The target was the UPF0102 protein Hipma_1460 from Hippea.

Target sequence: MLRLRKKDSNKIGRWAEEKAAHLLKNNGYTIIQRNFHCRDGEIDIIAQKGDLLVFIEVKARFDGSEPLEFVDLKKRSKIIKCAKFYMLKYKISDVDIRFDAIGIIKDATNWIKNAFMEE

Starting nanobody, numbered sequentially along the chain: QVQLVESGGGLVQAGGSLKVSCAASGRFFNLLSIAWFRQAPGKEREFVSGIDPLGGTEYADSVKGRFTISRDNTKNTVSLQMDSLKPEDTAVYYCAAAYPENENLSIESNYAYWGQGTQVTVSS

The two are predicted to dock like this:
């Protein structure tokens, strides 16, 4: 039955991302892109609301063992580098940006706006 | 929200040229995929040409070599230069836009924002 748990964790990751996208849409955000890949990282969701561009990390907690508010320094650095690459690739400048984290545990969501900042 | 306004339609003789333009409102024009669709009387709306945020283009087979799509991110416009026009090109031309969750420019249902259209008429 261990093989079912690997399948279940992949399903949970996709489910969490879909739930985060719905939460964003329900709060007036437009999804720009998902799963943007960079050499050293990935951005789970890129969204906008008005003049604000938001880069979102989605955390699916398989067993609820890790607090959502923690995004370690290495992960933050990778996300920030990837966001800069995104903005360079698409020639985006003079825009307000925000880095958010959204945690999904079963029936609960926790959305931390401005979870970390560009240095 | 994105609002799209087409312009430049009109009457032209077969073999002639015409340029239609699509002006887009909104903060993040650079992130939009934009396409032209057309609908002739009694026919279903069909894909003509599209351009993605990075300048990649697609053309329907019926217009390849005759039509050129381009974008100007400083003016928030997409233009369709139509050369060697034929009576079969007569249609209402619609501008459509989407953020690129999907990479296929030719699929009508991927586009969330639509203009009201501009008439192009090619006489023989």
């Amino acid at each position: 039955m261990l093989r079912l748990r690997k399948k279940d964790s992949n399903k949970i990751g996709r489910w969490a991302e879909e739930k985060a996208a719905h939460l964003l849409k329900n709060n007036g955000y437009t999804i720009i892109q998902r799963n943007f890949h960079c050499r050293d990282g990935e951005i789970d969701i890129i969204a906008q609301k008005g003049d604000l561009l938001v880069f979102i990390e989605v955390k699916a907690r398989f067993d609820g063992s890790e607090p959502l508010e923690f995004v370690d320094l290495k992960k933050r650095s990778k996300i920030i580098k990837c966001a800069k690459f995104y903005m360079l690739k698409y020639k985006i400048s003079d825009v307000d940006i925000r880095f958010d984290a959204i945690g999904i545990i079963k029936d609960a969501t926790n959305w931390i706006k401005n979870a970390f900042m560009e240095e | 929200q994105v609002q799209l306004v087409e312009s430049g339609g009109g009457l032209v003789q077969a073999g002639g040229s015409l340029k239609v333009s699509c002006a887009a409102s909104g903060r993040f024009f650079n992130l939009l995929s934009i396409a032209w669709f057309r609908q002739a009387p009694g026919k279903e709306r069909e894909f003509v040409s599209g351009i993605d945020p990075l300048g990649g283009t697609e053309y329907a087979d019926s217009v390849k070599g005759r039509f050129t799509i381009s974008r100007d991110n400083t003016k928030n416009t997409v233009s369709l230069q139509m050369d060697s026009l034929k009576p079969e090109d007569t249609a209402v031309y619609y501008c459509a836009a989407a953020y690129p969750e999907n990479e296929n420019l030719s699929i009508e249902s991927n586009y969330a924002y639509w203009g009201q259209g501009t008439q192009v008429t090619v006489s023989s």

All structures and outcomes described here were computed rather than measured.

Trial 1 applied F28K+L31M+Y99M+E101V to the starting design, the first parent. In the binder's CDR1 loop, Phe28 lay against target Gln48, Asp51 and Leu53, and Leu31 against target Ile32, Tyr86, Tyr90 and Ile92. In CDR3, Tyr99 met target Thr30 and Ile32, while Glu101 grazed target Ile31, Ile32 and Arg34. Following these swaps, the target was predicted to be bound far worse than by the parent. No reliable bound arrangement emerged. Replacing two aromatic rings, one with a charged side chain, probably undermined nonpolar packing, although no single swap could be blamed.

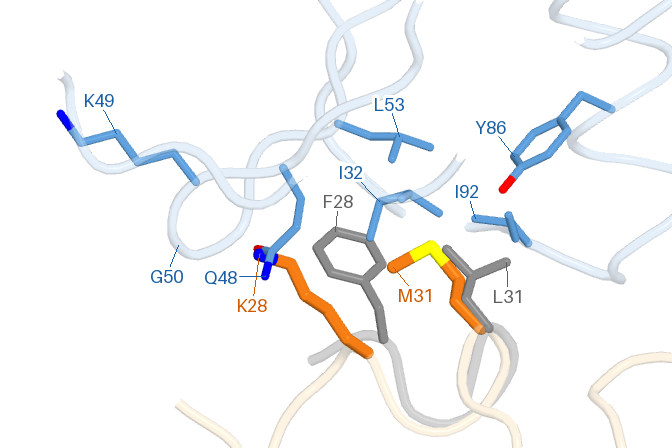
L31M and F28K are laid onto the parent's pose near target Ile32, Gln48, Leu53, Tyr86 and Ile92, with old side chains gray, new ones orange and target residues blue. Dashes in these pictures mark polar contacts in a single prediction; the text follows the consensus of the predictions, so the two can differ.

Trial 2 made F28S+L54E+Y99S+E101F, revisiting three of those positions along with CDR2 Leu54, which rested on Lys89 and Tyr90 of a target helix. Given these swaps, the variant was expected to fall far short of the parent in binding. It could not be placed on the target with confidence. The two small serines likely left bare much of the surface that the rings had covered.

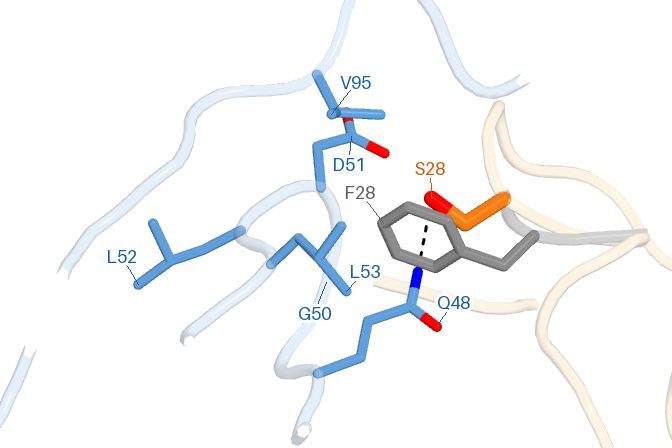
F28S is shown with target Gln48, Asp51, Leu52, Leu53 and Val95.

Trial 3 tested R27Y+P100I. In CDR1, Arg27 formed a salt bridge with target Asp51 and a hydrogen bond to the backbone of target Asp94; in CDR3, Pro100 only brushed target Ile32. The variant was predicted to bind more avidly than the parent, and took its place. Tyr27 lay against the target loop at Gly50 and Asp51, while Ile100 had no persistent contact. Binder Phe28 now also reached target Leu52, and binder Tyr99 hydrogen-bonded to target Gln48. Either the new ring or the removal of proline's backbone constraint may have let the loops settle more closely.

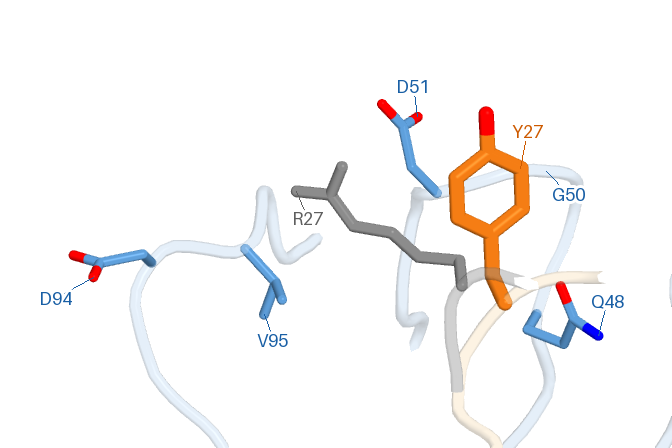
R27Y is shown with target Gly50, Asp51 and Asp94.

Trial 4 introduced L31T+Y113T. Binder Leu31 sat among target Ile32, Tyr86, Tyr90 and Ile92, whereas CDR3 Tyr113 scarcely reached target Thr30. Against the parent, predicted binding was far weaker, and no dependable pose was found. Threonine is shorter and more polar than leucine, so a poor fit in that hydrophobic cluster seemed the likelier cause, though the swaps were not separated.

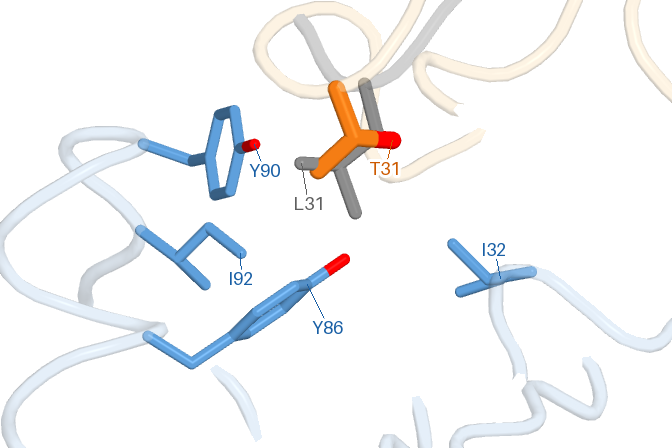
L31T is shown among target Ile32, Tyr86, Tyr90 and Ile92.

Trial 5 made the single swap F28Y, where the binder's phenylalanine contacted target Gln48, Asp51, Leu52, Leu53 and Val95. The variant's engagement with the target was predicted to fade sharply relative to the parent's, and its placement was uncertain. Tyrosine adds only a hydroxyl, which suggested that this largely nonpolar site had little room for it or could not repay the cost of stripping away its water.

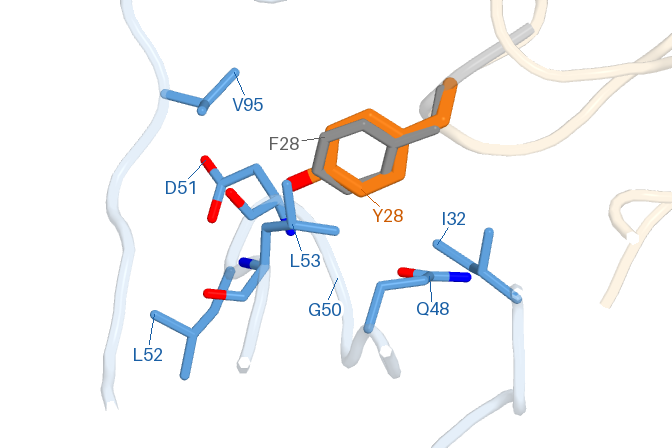
F28Y is shown with target Gln48, Asp51, Leu52, Leu53 and Val95.

Trial 6 examined Y99W. Binder Tyr99 covered Thr30 and Ile32 on a target strand and hydrogen-bonded to target Gln48. The affinity prediction was an improvement over the parent, and the swap was carried forward. Trp99 kept both strand contacts without the hydrogen bond, and neighbouring Ile100 gained contacts with target Tyr86 and Tyr90. The broader indole probably covered the strand better and helped seat CDR3, outweighing the lost polar bond.

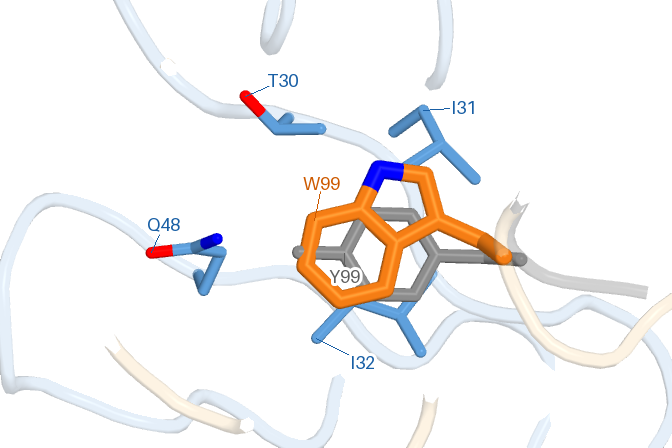
Y99W is shown with target Thr30, Ile31, Ile32 and Gln48.

Trial 7 placed N104P in CDR3, where the asparagine had no lasting contact with the target. Following this swap, the target was predicted to be bound about as well as by the parent, which was retained. Pro104 likewise stayed clear of the target. Binder Ile100 lost its contact with target Tyr86, apparently at little cost.

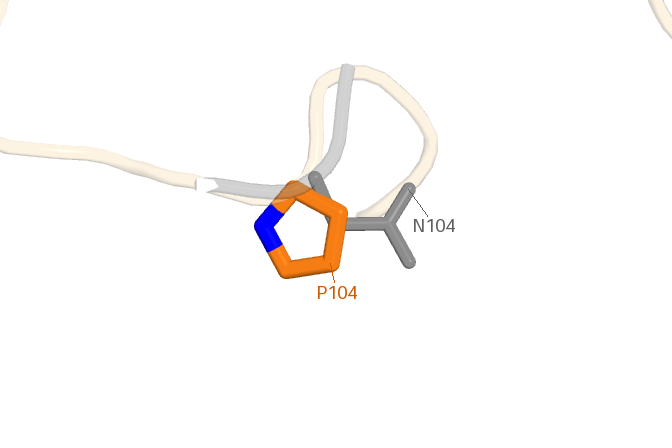
N104P is shown with no target residue close enough to be drawn.

Trial 8 combined S33R+P53A+I107T+A112S. Pro53 in CDR2 leaned on target Tyr90, while Ser33 in CDR1 and Ile107 and Ala112 in CDR3 had no consistent target partners. Given these swaps, the variant was expected to surpass the parent in binding, and it became the new parent. Ala53 still met target Tyr90, and the other three new residues remained without stable contacts. Binder Glu101 gave up packing against target Gln33 and gained a backbone-to-backbone hydrogen bond with target Ile32. An indirect adjustment of the loops was a plausible explanation, but the credit belonged to the set as a whole.

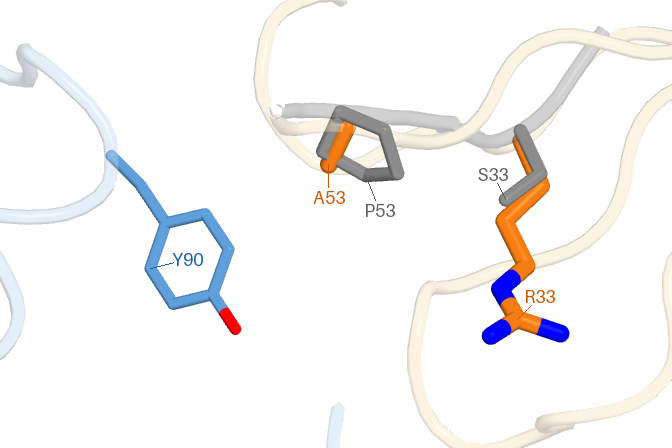
P53A and S33R are shown with target Tyr90.

Trial 9 tried A53H at the binder alanine beside target Tyr90. The variant was predicted to bind far less avidly than the parent. His53 still touched the same tyrosine, so the contacts alone did not explain the drop. Since both proline and alanine had been accommodated, the larger, polar imidazole may have crowded a space suited to compact side chains.

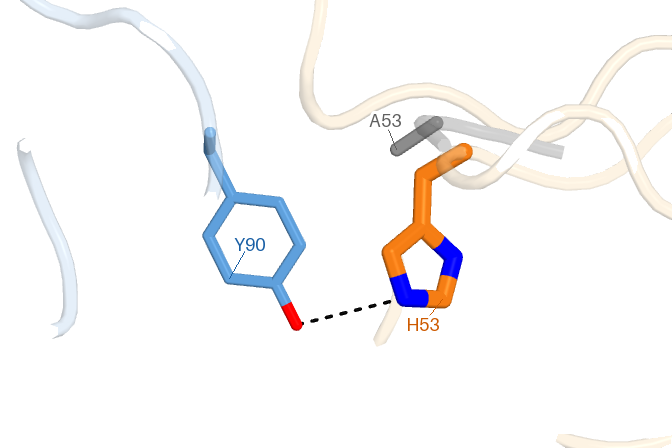
A53H is shown with target Tyr90.

Trial 10 made Y27R+F28L. Binder Tyr27 lay on target Gly50 and Asp51, and Phe28 occupied the site lined by target Gln48, Asp51, Leu52, Leu53 and Val95. Compared with the parent, modelled binding was weaker. Arg27 recovered its salt bridge to target Asp51 and its bond to the Asp94 backbone, and binder Asn30 picked up target Ile92. Leu28, however, reached only target Gln48 and Ile92. Incomplete filling of the phenylalanine site probably contributed, as might the loss of the Tyr27 ring.

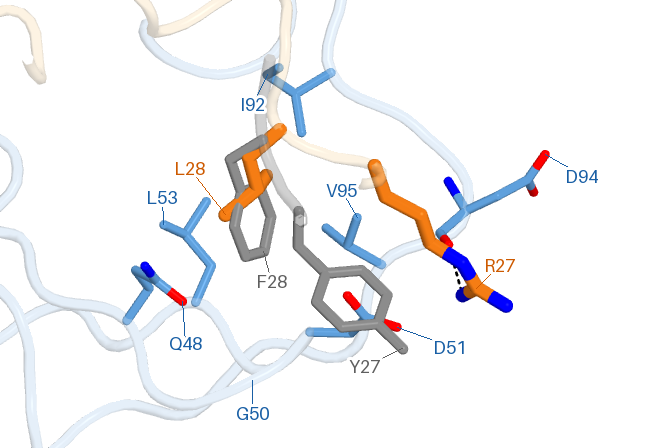
F28L and Y27R are shown with target Gln48, Asp51, Leu53, Ile92 and Asp94.

Trial 11 tested Y27S+A53P+I100N+E101I. Binder Tyr27 touched target Gly50 and Asp51, Ala53 touched target Tyr90, and Ile100 by now spanned target Ile32, Gln33, Tyr86 and Tyr90. Binder Glu101 had its backbone bond to target Ile32 and a salt bridge with target Arg34. Engagement was predicted to fall steeply from the parent's level. Ser27 hydrogen-bonded to target Asp51 and the Gly50 backbone, Asn100 did so to target Tyr90, and Pro53 kept the contact with that tyrosine. Ile101 merely skimmed target Ile31 and Ile32, and binder Asn30 lost its bond to the target Lys91 backbone. The new hydrogen bonds apparently could not make up for the packing and polar pairings surrendered.

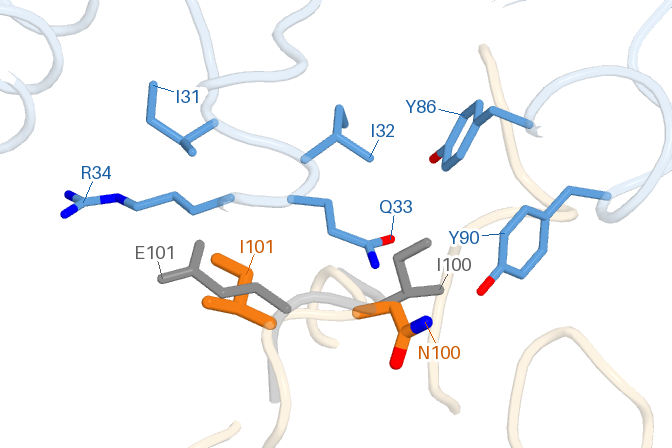
I100N and E101I are shown with target Ile32, Gln33, Arg34, Tyr86 and Tyr90.

Trial 12 introduced Y113I, where the binder's tyrosine made only glancing contact with target Thr30. The computed affinity showed no real departure from the parent, which stayed in place. Ile113 had no regular contact with the target. The ring thus seemed dispensable, supporting the inference that L31T had done most of the damage in trial 4.

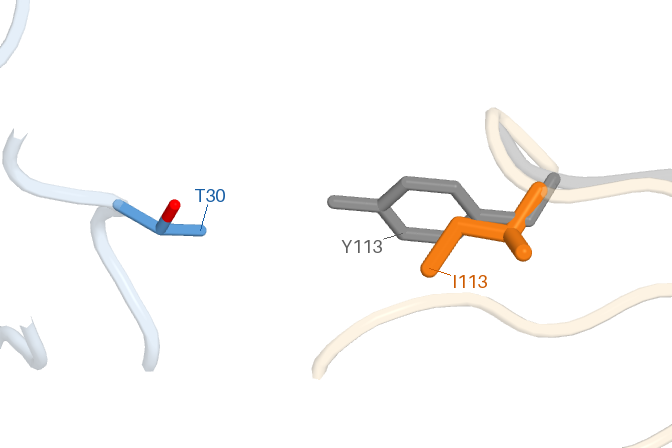
Y113I is shown with target Thr30.

Trial 13 applied N30R+L54V. Asn30 in CDR1 hydrogen-bonded to the backbone of target Tyr90 and Lys91, and binder Leu54 lay across target Lys89 and Tyr90. Following these swaps, the target was predicted to be bound worse than by the parent. Arg30 rested against target Lys91 without the backbone bonds, and the shorter Val54 reached only target Tyr90. Either loss could have mattered, as could placing a positive charge beside a lysine.

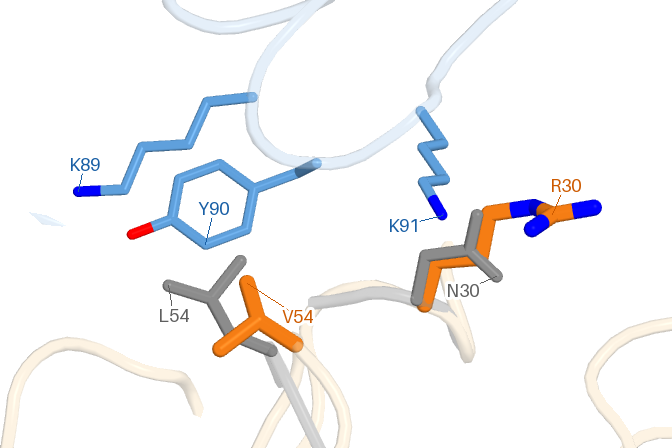
N30R and L54V are shown with target Lys89, Tyr90 and Lys91.

Trial 14 examined L31Y, at the binder leucine surrounded by target Ile32, Tyr86, Tyr90 and Ile92. Given this swap, the variant was expected to fall far below the parent in binding. Modelling yielded no trustworthy complex. The long, rigid phenol probably did not fit where leucine had. Variants carrying methionine or threonine here had also fared badly, albeit alongside other swaps, consistent with a site selective for shape as well as hydrophobicity.

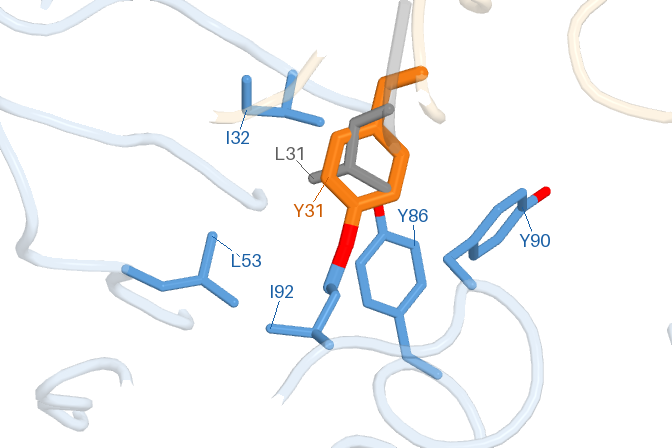
L31Y is shown among target Ile32, Leu53, Tyr86, Tyr90 and Ile92.

Trial 15 combined Y27R+W99Y+I100V+E103K. Binder Tyr27 contacted target Gly50 and Asp51, Trp99 covered target Thr30 and Ile32, and Ile100 bridged target Ile32, Gln33, Tyr86 and Tyr90; binder Glu103 had no settled target partner. The variant was predicted to bind less avidly than the parent. Arg27 touched target Asp51 without a salt bridge, and Tyr99 kept the strand contacts and regained its bond to target Gln48. Val100 retained only target Gln33 and Tyr90, while Lys103 stayed unengaged. Reduced nonpolar coverage was a likely cause, in keeping with the preference for tryptophan in trial 6.

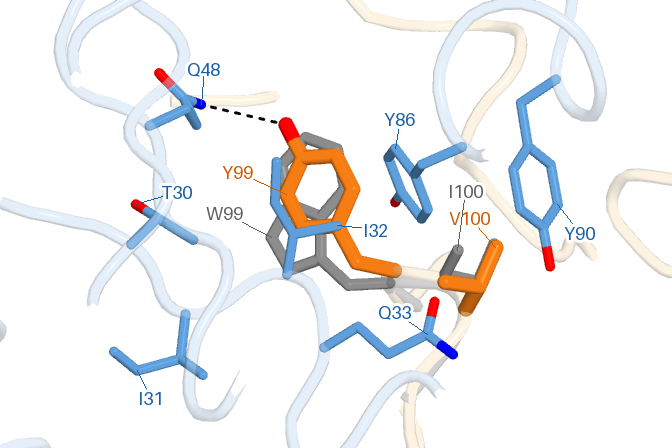
W99Y and I100V are shown with target Thr30, Ile32, Gln33, Gln48, Tyr86 and Tyr90.

Trial 16 made F28Y+I100Q. Binder Phe28 filled its site around target Leu53 and Val95, and Ile100 lay between the target's Ile32 strand and Tyr90 helix. Against the parent, predicted binding was far weaker. Tyr28 hydrogen-bonded to the backbone of target Asp51 but lost target Leu52, and Gln100 only grazed target Ile32, Gln33 and Tyr90. The bonds from binder Asn30 to the target Lys91 backbone and from binder Glu101 to the target Ile32 backbone also disappeared. Added polarity seemed to unsettle the wider interface, and trial 5 suggested that F28Y alone could have been enough.

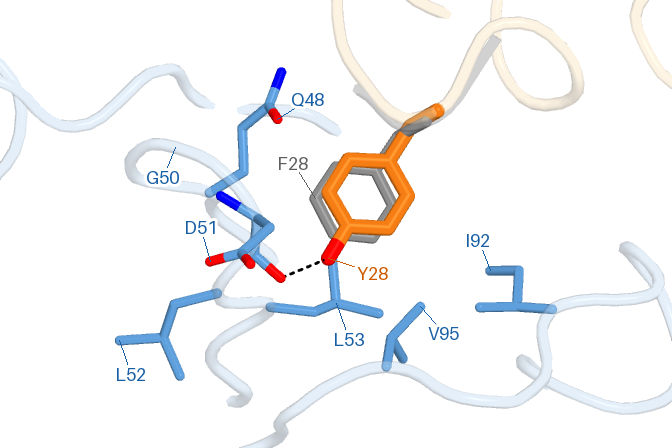
F28Y is shown with target Gln48, Asp51, Leu52, Leu53, Ile92 and Val95.

The best design overall came from trial 8 and carried R27Y+S33R+P53A+Y99W+P100I+I107T+A112S. It was predicted to bind far better than the starting nanobody, and its interface was modelled with confidence.

Final sequence: QVQLVESGGGLVQAGGSLKVSCAASGYFFNLLRIAWFRQAPGKEREFVSGIDALGGTEYADSVKGRFTISRDNTKNTVSLQMDSLKPEDTAVYYCAAAWIENENLSTESNYSYWGQGTQVTVSS

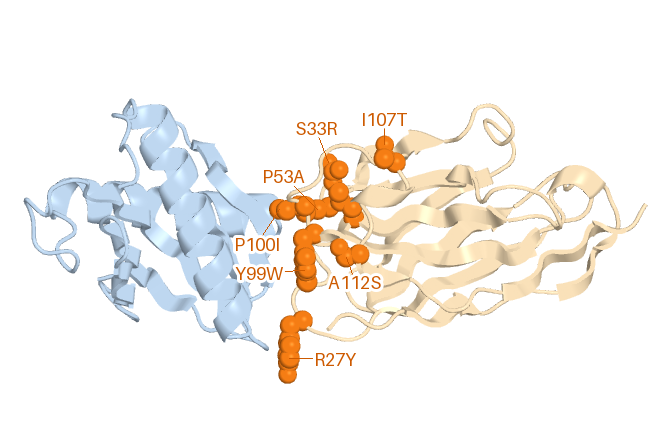
The whole final complex is shown with the target pale blue, the binder pale orange and the side chains that differ from the start as orange spheres.

The predictions favored a binder with closely fitted nonpolar side chains. In CDR1, this meant phenylalanine at 28 against target Leu52, Leu53 and Val95, and leucine at 31 among target Ile32, Tyr86, Tyr90 and Ile92. In CDR3, it meant tryptophan at 99 over target Thr30 and Ile32. Evidence from combined swaps also favored isoleucine at 100 between the target's strand and helix, tyrosine at 27 on the target's Gly50 loop, and a compact residue at 53 with leucine at 54 beside target Tyr90. The preferred polar contacts ran from binder Asn30 to the backbone of target Tyr90 and Lys91, and from binder Glu101 to the target's Ile32 backbone and Arg34.

The changes to avoid, by the same predictions, were an added hydroxyl at binder position 28, bulkier polar rings at 31 or 53, and smaller or more polar replacements for the main packing residues, even when these offered a new hydrogen bond.